User: A tyrosine stands among acidic and aliphatic residues on a helix of my target, a group-specific protein from Bacillaceae. What does this surface want from a 66-residue minibinder?

Target: MFDPTAFENMRVVMDGIFYDKDLSGEIIITDRNDIMNTAKLSRSYDLSFQLPSAEQESVTCKFTLSAGLENFTAEMLRLSDELAGCIVVIEFTLKHEYSEPLFLQIEEMLTSIWGSKRAIKLTVCRDSIKARKKAYYTGIVSFNRIIHEEQIDDLTEMTDYMLLTLEKLEGITLS

Starting binder: GRREVYAEYKSARRQYYAVYKRYKKLQKEGYPLSDPEMVALYIRLKIATAKMDILLPILFIIFPRR

Modelled complex:
Amino acid sequence: MFDPTAFENMRVVMDGIFYDKDLSGEIIITDRNDIMNTAKLSRSYDLSFQLPSAEQESVTCKFTLSAGLENFTAEMLRLSDELAGCIVVIEFTLKHEYSEPLFLQIEEMLTSIWGSKRAIKLTVCRDSIKARKKAYYTGIVSFNRIIHEEQIDDLTEMTDYMLLTLEKLEGITLS
Amino acid sequence: GRREVYAEYKSARRQYYAVYKRYKKLQKEGYPLSDPEMVALYIRLKIATAKMDILLPILFIIFPRR
Repeated sequence: MFDPTAFENMRVVMDGIFYDKDLSGEIIITDRNDIMNTAKLSRSYDLSFQLPSAEQESVTCKFTLSAGLENFTAEMLRLSDELAGCIVVIEFTLKHEYSEPLFLQIEEMLTSIWGSKRAIKLTVCRDSIKARKKAYYTGIVSFNRIIHEEQIDDLTEMTDYMLLTLEKLEGITLS
Repeated sequence: GRREVYAEYKSARRQYYAVYKRYKKLQKEGYPLSDPEMVALYIRLKIATAKMDILLPILFIIFPRR
């Protein structure tokens, strides 16, 4: 008989936060996945959302929670407190015309909101040189550590930062 | 409809948190996993989680906001 895992509890908490905000009209949930890789004995949960004011998924946020065999065994077998937990990744996607000034502006804004203690990666992908084709900017915010179950309150704070980031990204694209 | 499904989801979520809080309290107090009360709490956690795992996809896919 196994204890409830940090992954399952953190997933329940995050689902609650996101669905409460969806019901109140604060966000619109656009996608949700709960995936188990039986070959690696790993699990990943993600949920994507946008602000109600956003145009057709033009600016979205994806929250990802994942745990692998090393995290589960550390928790279940009490092998390491450091590894007992989950990896959290937050991804922002912006669909807009390509612009190097916009790329730099997004990079600066992400750094300003999420700070120096998190790894920030910004890429842009565009399919064609034709002027009408939109580019996809992807900003990934990664934490430098395993997030433990007792840090659940930090996840609540992260959702406020996610909403702030979406608001600022939307503001940039509207100007 | 959407309201009824969401209400059932919230009810299952409340049960989950109440049971989870009790389970973790006893775990910290050193109750063994074989203790009958711990087993009963664990089963209640799995039932509540299973309800949420069914209700959320129904809410998102069958009764979407859009």

Reply: We can compare each variant with the current lead, the best design so far. All structures and binding changes here come from computational prediction, not measurement.

User: What do the binder mutations Y20N and L33F do together?

Reply: The pair is predicted to be neutral, so the starting design stays. On binder helix 1, Y20 rests against target N9 and hydrogen-bonds to E149. Asparagine bonds to N9 instead, while binder K24 picks up E149, which may compensate. At loop position 33, either side chain touches target D3.

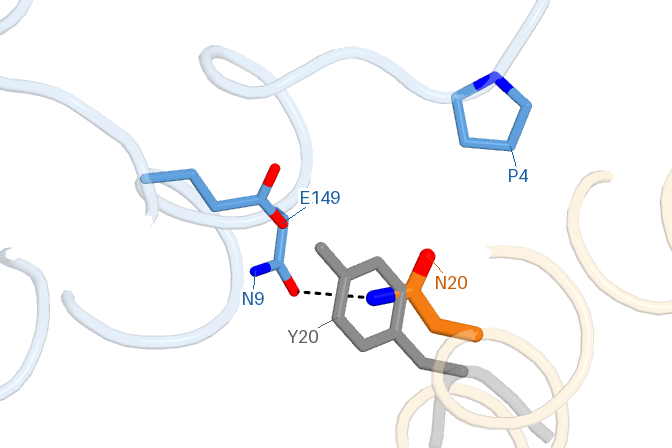
Y20N beside target P4, N9 and E149, with the old side chain gray, the new one orange and target residues blue. The close-ups each come from a single predicted structure, whose polar contacts are dashed; the text counts only contacts that most of the models share.

User: What about F60L, on helix 2?

Reply: Predicted affinity increases, making this the current lead. Phenylalanine lies across target strand residues I29, T30 and D31, whereas leucine meets I29, D31 and R32. Binder Y6 also gains hydrogen bonds to target D22 and the backbone of Y19 and L23. The smaller side chain may let the helices settle more comfortably.

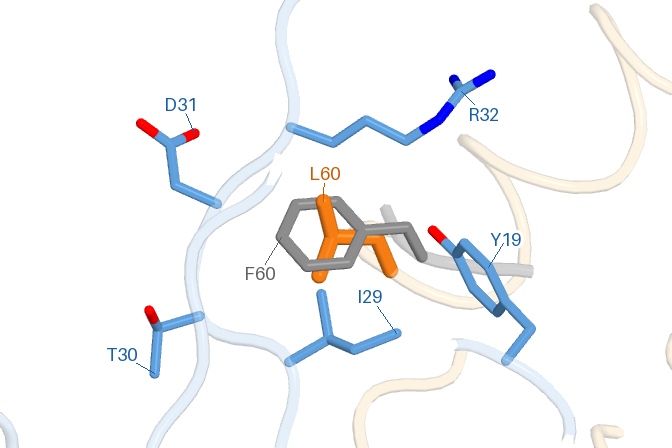
F60L with target Y19 and I29 through R32.

User: And Y6W with K24Y?

Reply: This variant is predicted to bind worse and is dropped. Tryptophan keeps contact with target L23 but loses the tyrosine's hydrogen bonds, plausibly because it lacks the hydroxyl. Binder Y24 only grazes target E149 and E150. Either mutation could contribute to the decline.

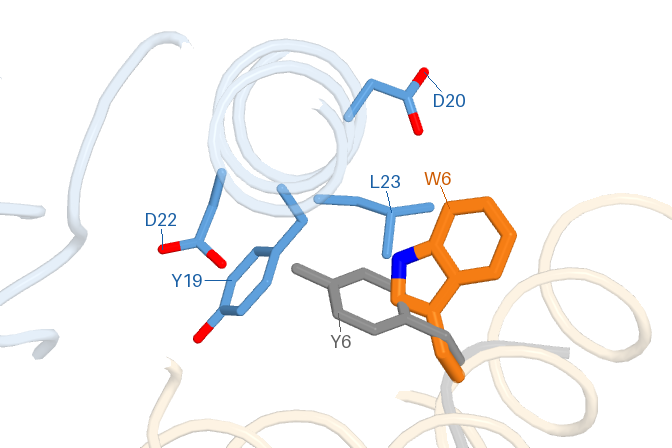
Y6W with target Y19, D20, D22 and L23.

User: How does A48L fare?

Reply: Computed binding is essentially unchanged, and the mutation is not kept. Neither alanine nor leucine at this helix 2 position makes lasting contact with the target.

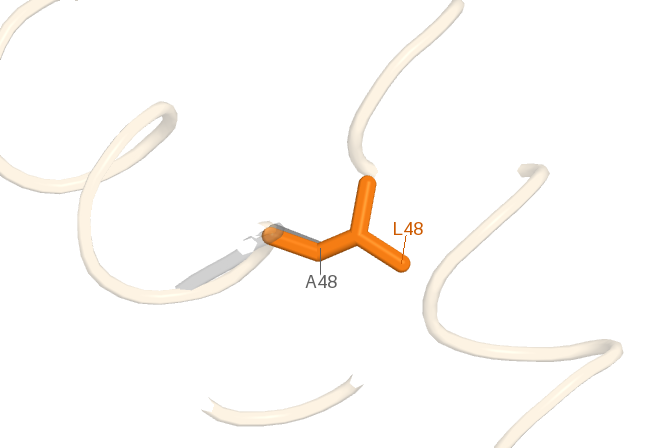
A48L, with no target residue near enough to draw.

User: What happens with Y17L?

Reply: It is predicted to be neutral, so the current lead stands. Binder Y17 covers target V12 and V13, which leucine only brushes, and binder Y16 loses its hydrogen bond to target N9. New packing by binder Y20 and Y42 may offset these losses.

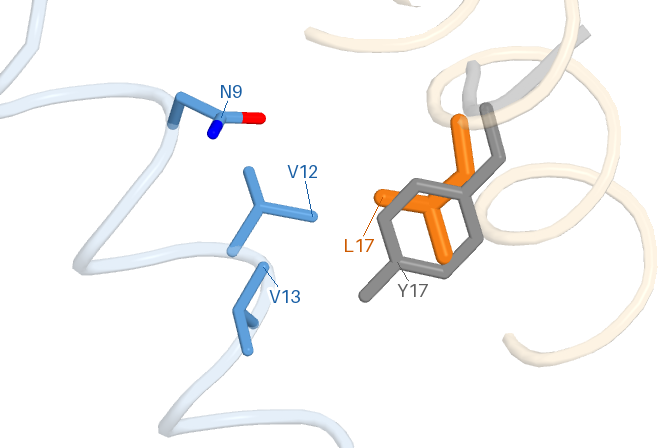
Y17L with target N9, V12 and V13.

User: Suppose I47E comes with R65N?

Reply: Together they are expected to enhance affinity, and both are carried forward. In the binder's tail, R65 forms a salt bridge with target D22 and bonds to the backbone of D22 and L23. Asparagine retains just the D22 backbone bond. Position 47 stays off the interface before and after. The contacts don't explain the gain, and neither mutation can be credited alone.

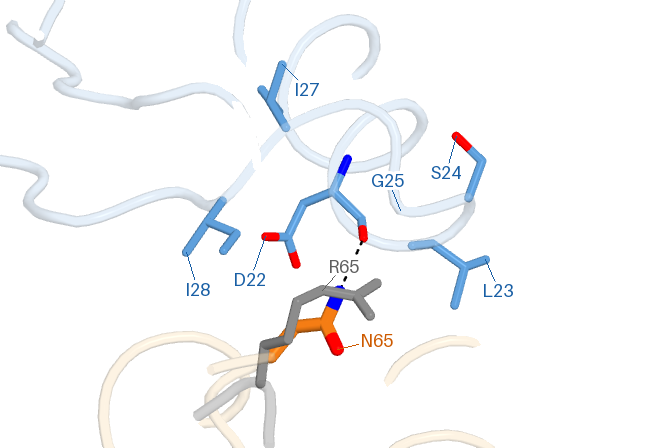
R65N near target D22, L23 and I28.

User: What does L59K do?

Reply: Predicted affinity decreases sharply, so leucine stays. On helix 2, L59 sits against the ring of target Y19, while lysine merely skims target I28. The binder shifts, and its R2 loses a salt bridge to target D22. A charged side chain is probably a poor substitute for a nonpolar one against that ring.

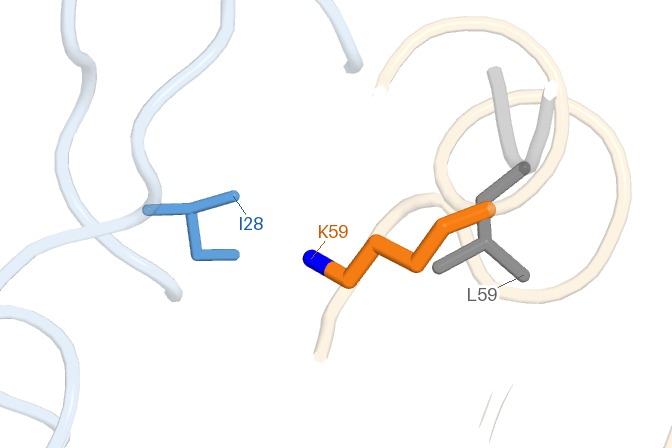
L59K near target I28, with the old binder superimposed on the new pose.

User: And T49R plus L56K?

Reply: The combination is predicted to be strongly deleterious and is discarded. In the current lead, binder T49 lightly touches target E8 and R11, and binder L56 nestles among target D15, Y19 and R32. The variant has no reliable modelled placement, so its contacts are unknown. Positive charges near the target's arginines could be responsible, as could lost leucine packing.

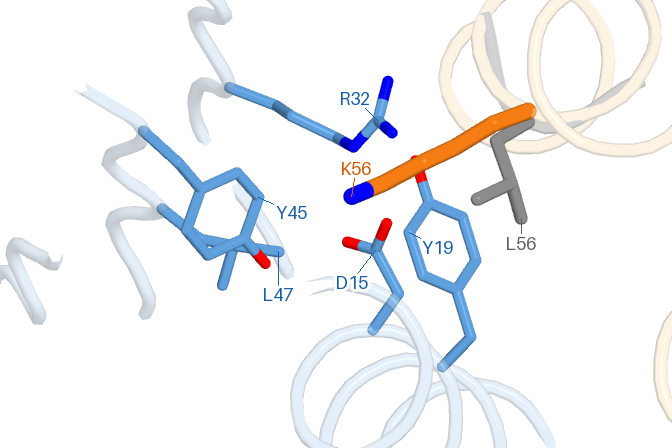
L56K near target D15, Y19 and R32, with the variant superimposed on the earlier design's pose.

User: How about I58M?

Reply: Predicted affinity holds steady, and the current lead is retained. Although position 58 adjoins binder L59, neither isoleucine nor methionine engages the target consistently.

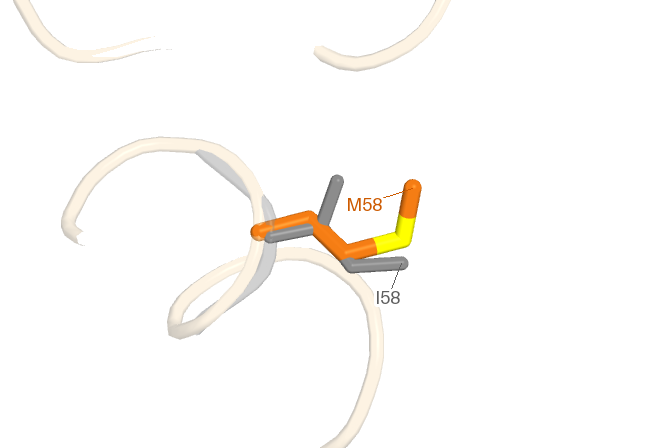
I58M, with no target residue close enough to show.

User: What is the effect of D53W?

Reply: Computed binding goes down steeply, so aspartate is kept. Binder D53, on helix 2, forms a salt bridge with target R11. Tryptophan instead contacts target F2, D3, P4, E8 and V12 in a shifted pose, and helix 1 loses links to target G16 and D22. Trading a charge pair for a bulky ring seems to push the binder out of register.

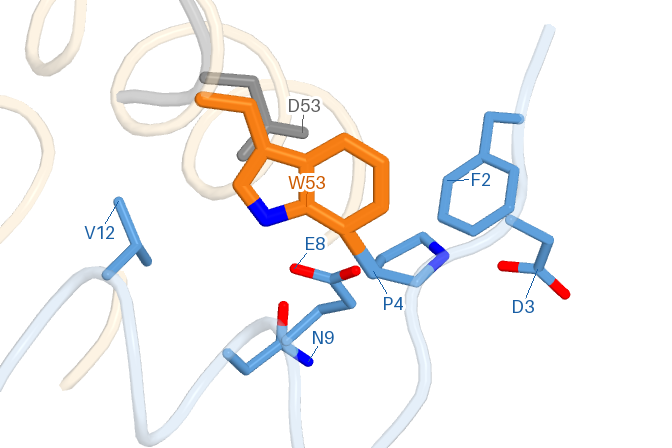
D53W near target F2, P4, E8 and V12, with the old binder overlaid on the new pose.

User: What if A48L is paired with P57A?

Reply: This variant is predicted to bind better and becomes the current lead. Binder P57 grazes target R32, while neither new residue holds a target contact. Elsewhere, binder T49 gains a hydrogen bond to target E8, and binder Y6 exchanges its bond to target D20 for bonds to D22 and L23. A48L alone is neutral in an earlier background, which suggests that removing proline helps, perhaps by making helix 2 more regular. A joint effect remains possible.

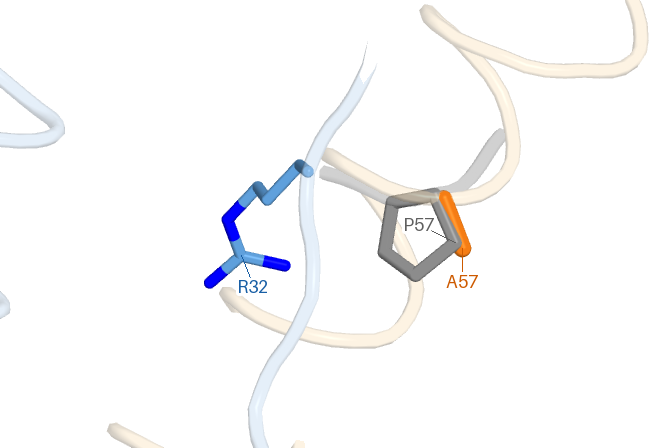
P57A beside target R32.

User: How does Y6L compare?

Reply: It is expected to reduce affinity and is set aside. Leucine still touches target L23, but gives up the packing on Y19 and the hydrogen bonds to D22 and the target backbone. As with tryptophan, hydrophobic contact alone appears not to replace a ring bearing a hydroxyl.

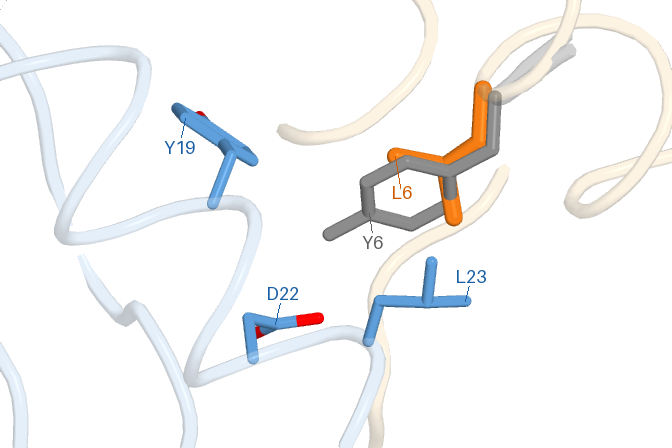
Y6L with target Y19, D22 and L23.

User: And Y6T together with R13S?

Reply: A large decrease in predicted affinity rules this pair out. Threonine hydrogen-bonds to target Y19 but loses D22 and L23. Binder R13 lies over target G16, bonds to its backbone and pairs with D20, whereas serine does none of this. Both replacements are probably too short to span the same contacts, though their shares of the loss can't be separated.

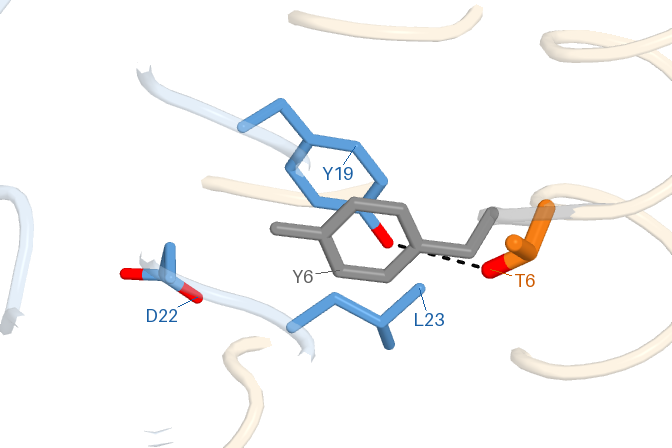
Y6T with target Y19, D22 and L23.

User: What about L33R with D53T?

Reply: These mutations are predicted to be deleterious together, and neither is adopted. Binder residue 33 moves from target D3 to M76. Binder D53, despite lying near the like-charged target D15, now bridges to both R11 and R32, while threonine scarcely reaches R11. Lost charge pairing would fit the D53W result too, but the loop mutation may also matter.

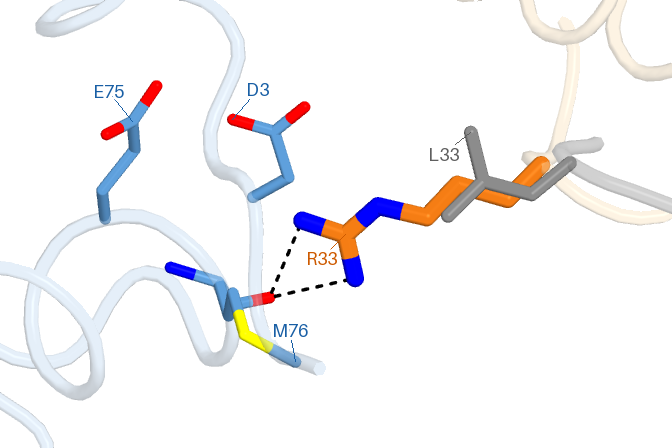
L33R with target D3, E75 and M76.

User: What does K46L change?

Reply: Computed binding goes down, so lysine remains. In the current lead, K46 on helix 2 forms a salt bridge with target E8. Leucine makes no lasting contact, and binder T49 also loses its hydrogen bond to E8. This suggests that the glutamate prefers charged or polar partners.

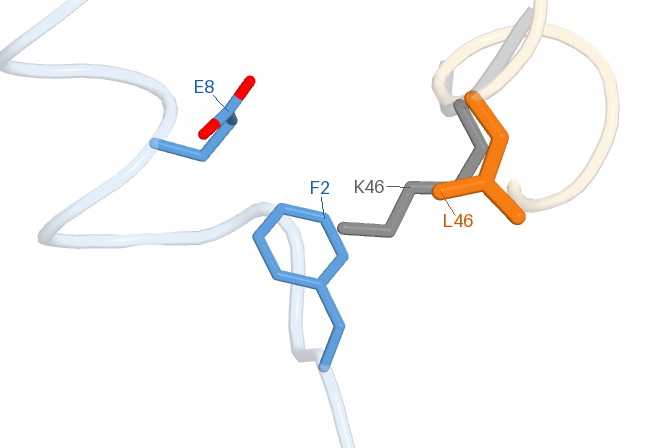
K46L with target F2 and E8.

User: Which design comes out best overall?

Reply: The one carrying F60L, I47E, R65N, A48L and P57A. It is predicted to bind far better than the start, and its interface is modelled with confidence.

Final binder: GRREVYAEYKSARRQYYAVYKRYKKLQKEGYPLSDPEMVALYIRLKELTAKMDILLAILLIIFPNR

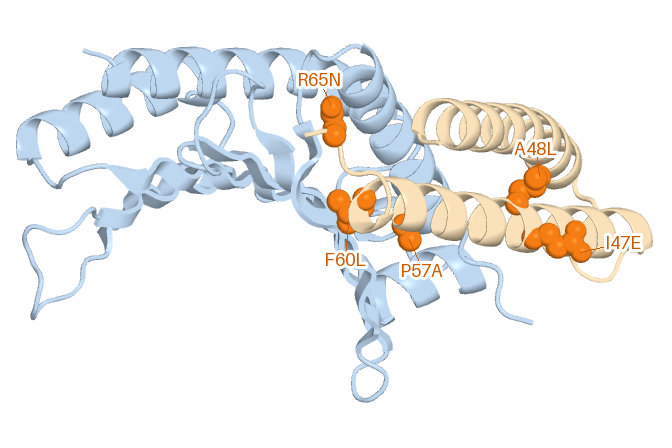
The final complex, with the target pale blue, the binder pale orange and side chains that differ from the start as orange spheres.

User: So what does this target want from a binder?

Reply: The predictions favor nonpolar packing around target Y19, supplied by binder L56 and L59, with leucine preferred to phenylalanine at position 60 against the target strand. On helix 1, they favor tyrosine at position 6, which both packs and hydrogen-bonds, and probably a long, positive side chain at 13 to reach target D20. On helix 2, they favor matched charges: aspartate at 53 for target R11 and R32, and lysine at 46 for target E8. Binder positions 17, 20, 48 and 58 tolerate the replacements tried.

They disfavor lysine at 59, a bulky ring at 53 and leucine at 6 or 46. The paired variants add less certain warnings against new positive charge at 49 and 56, and against a proline within helix 2.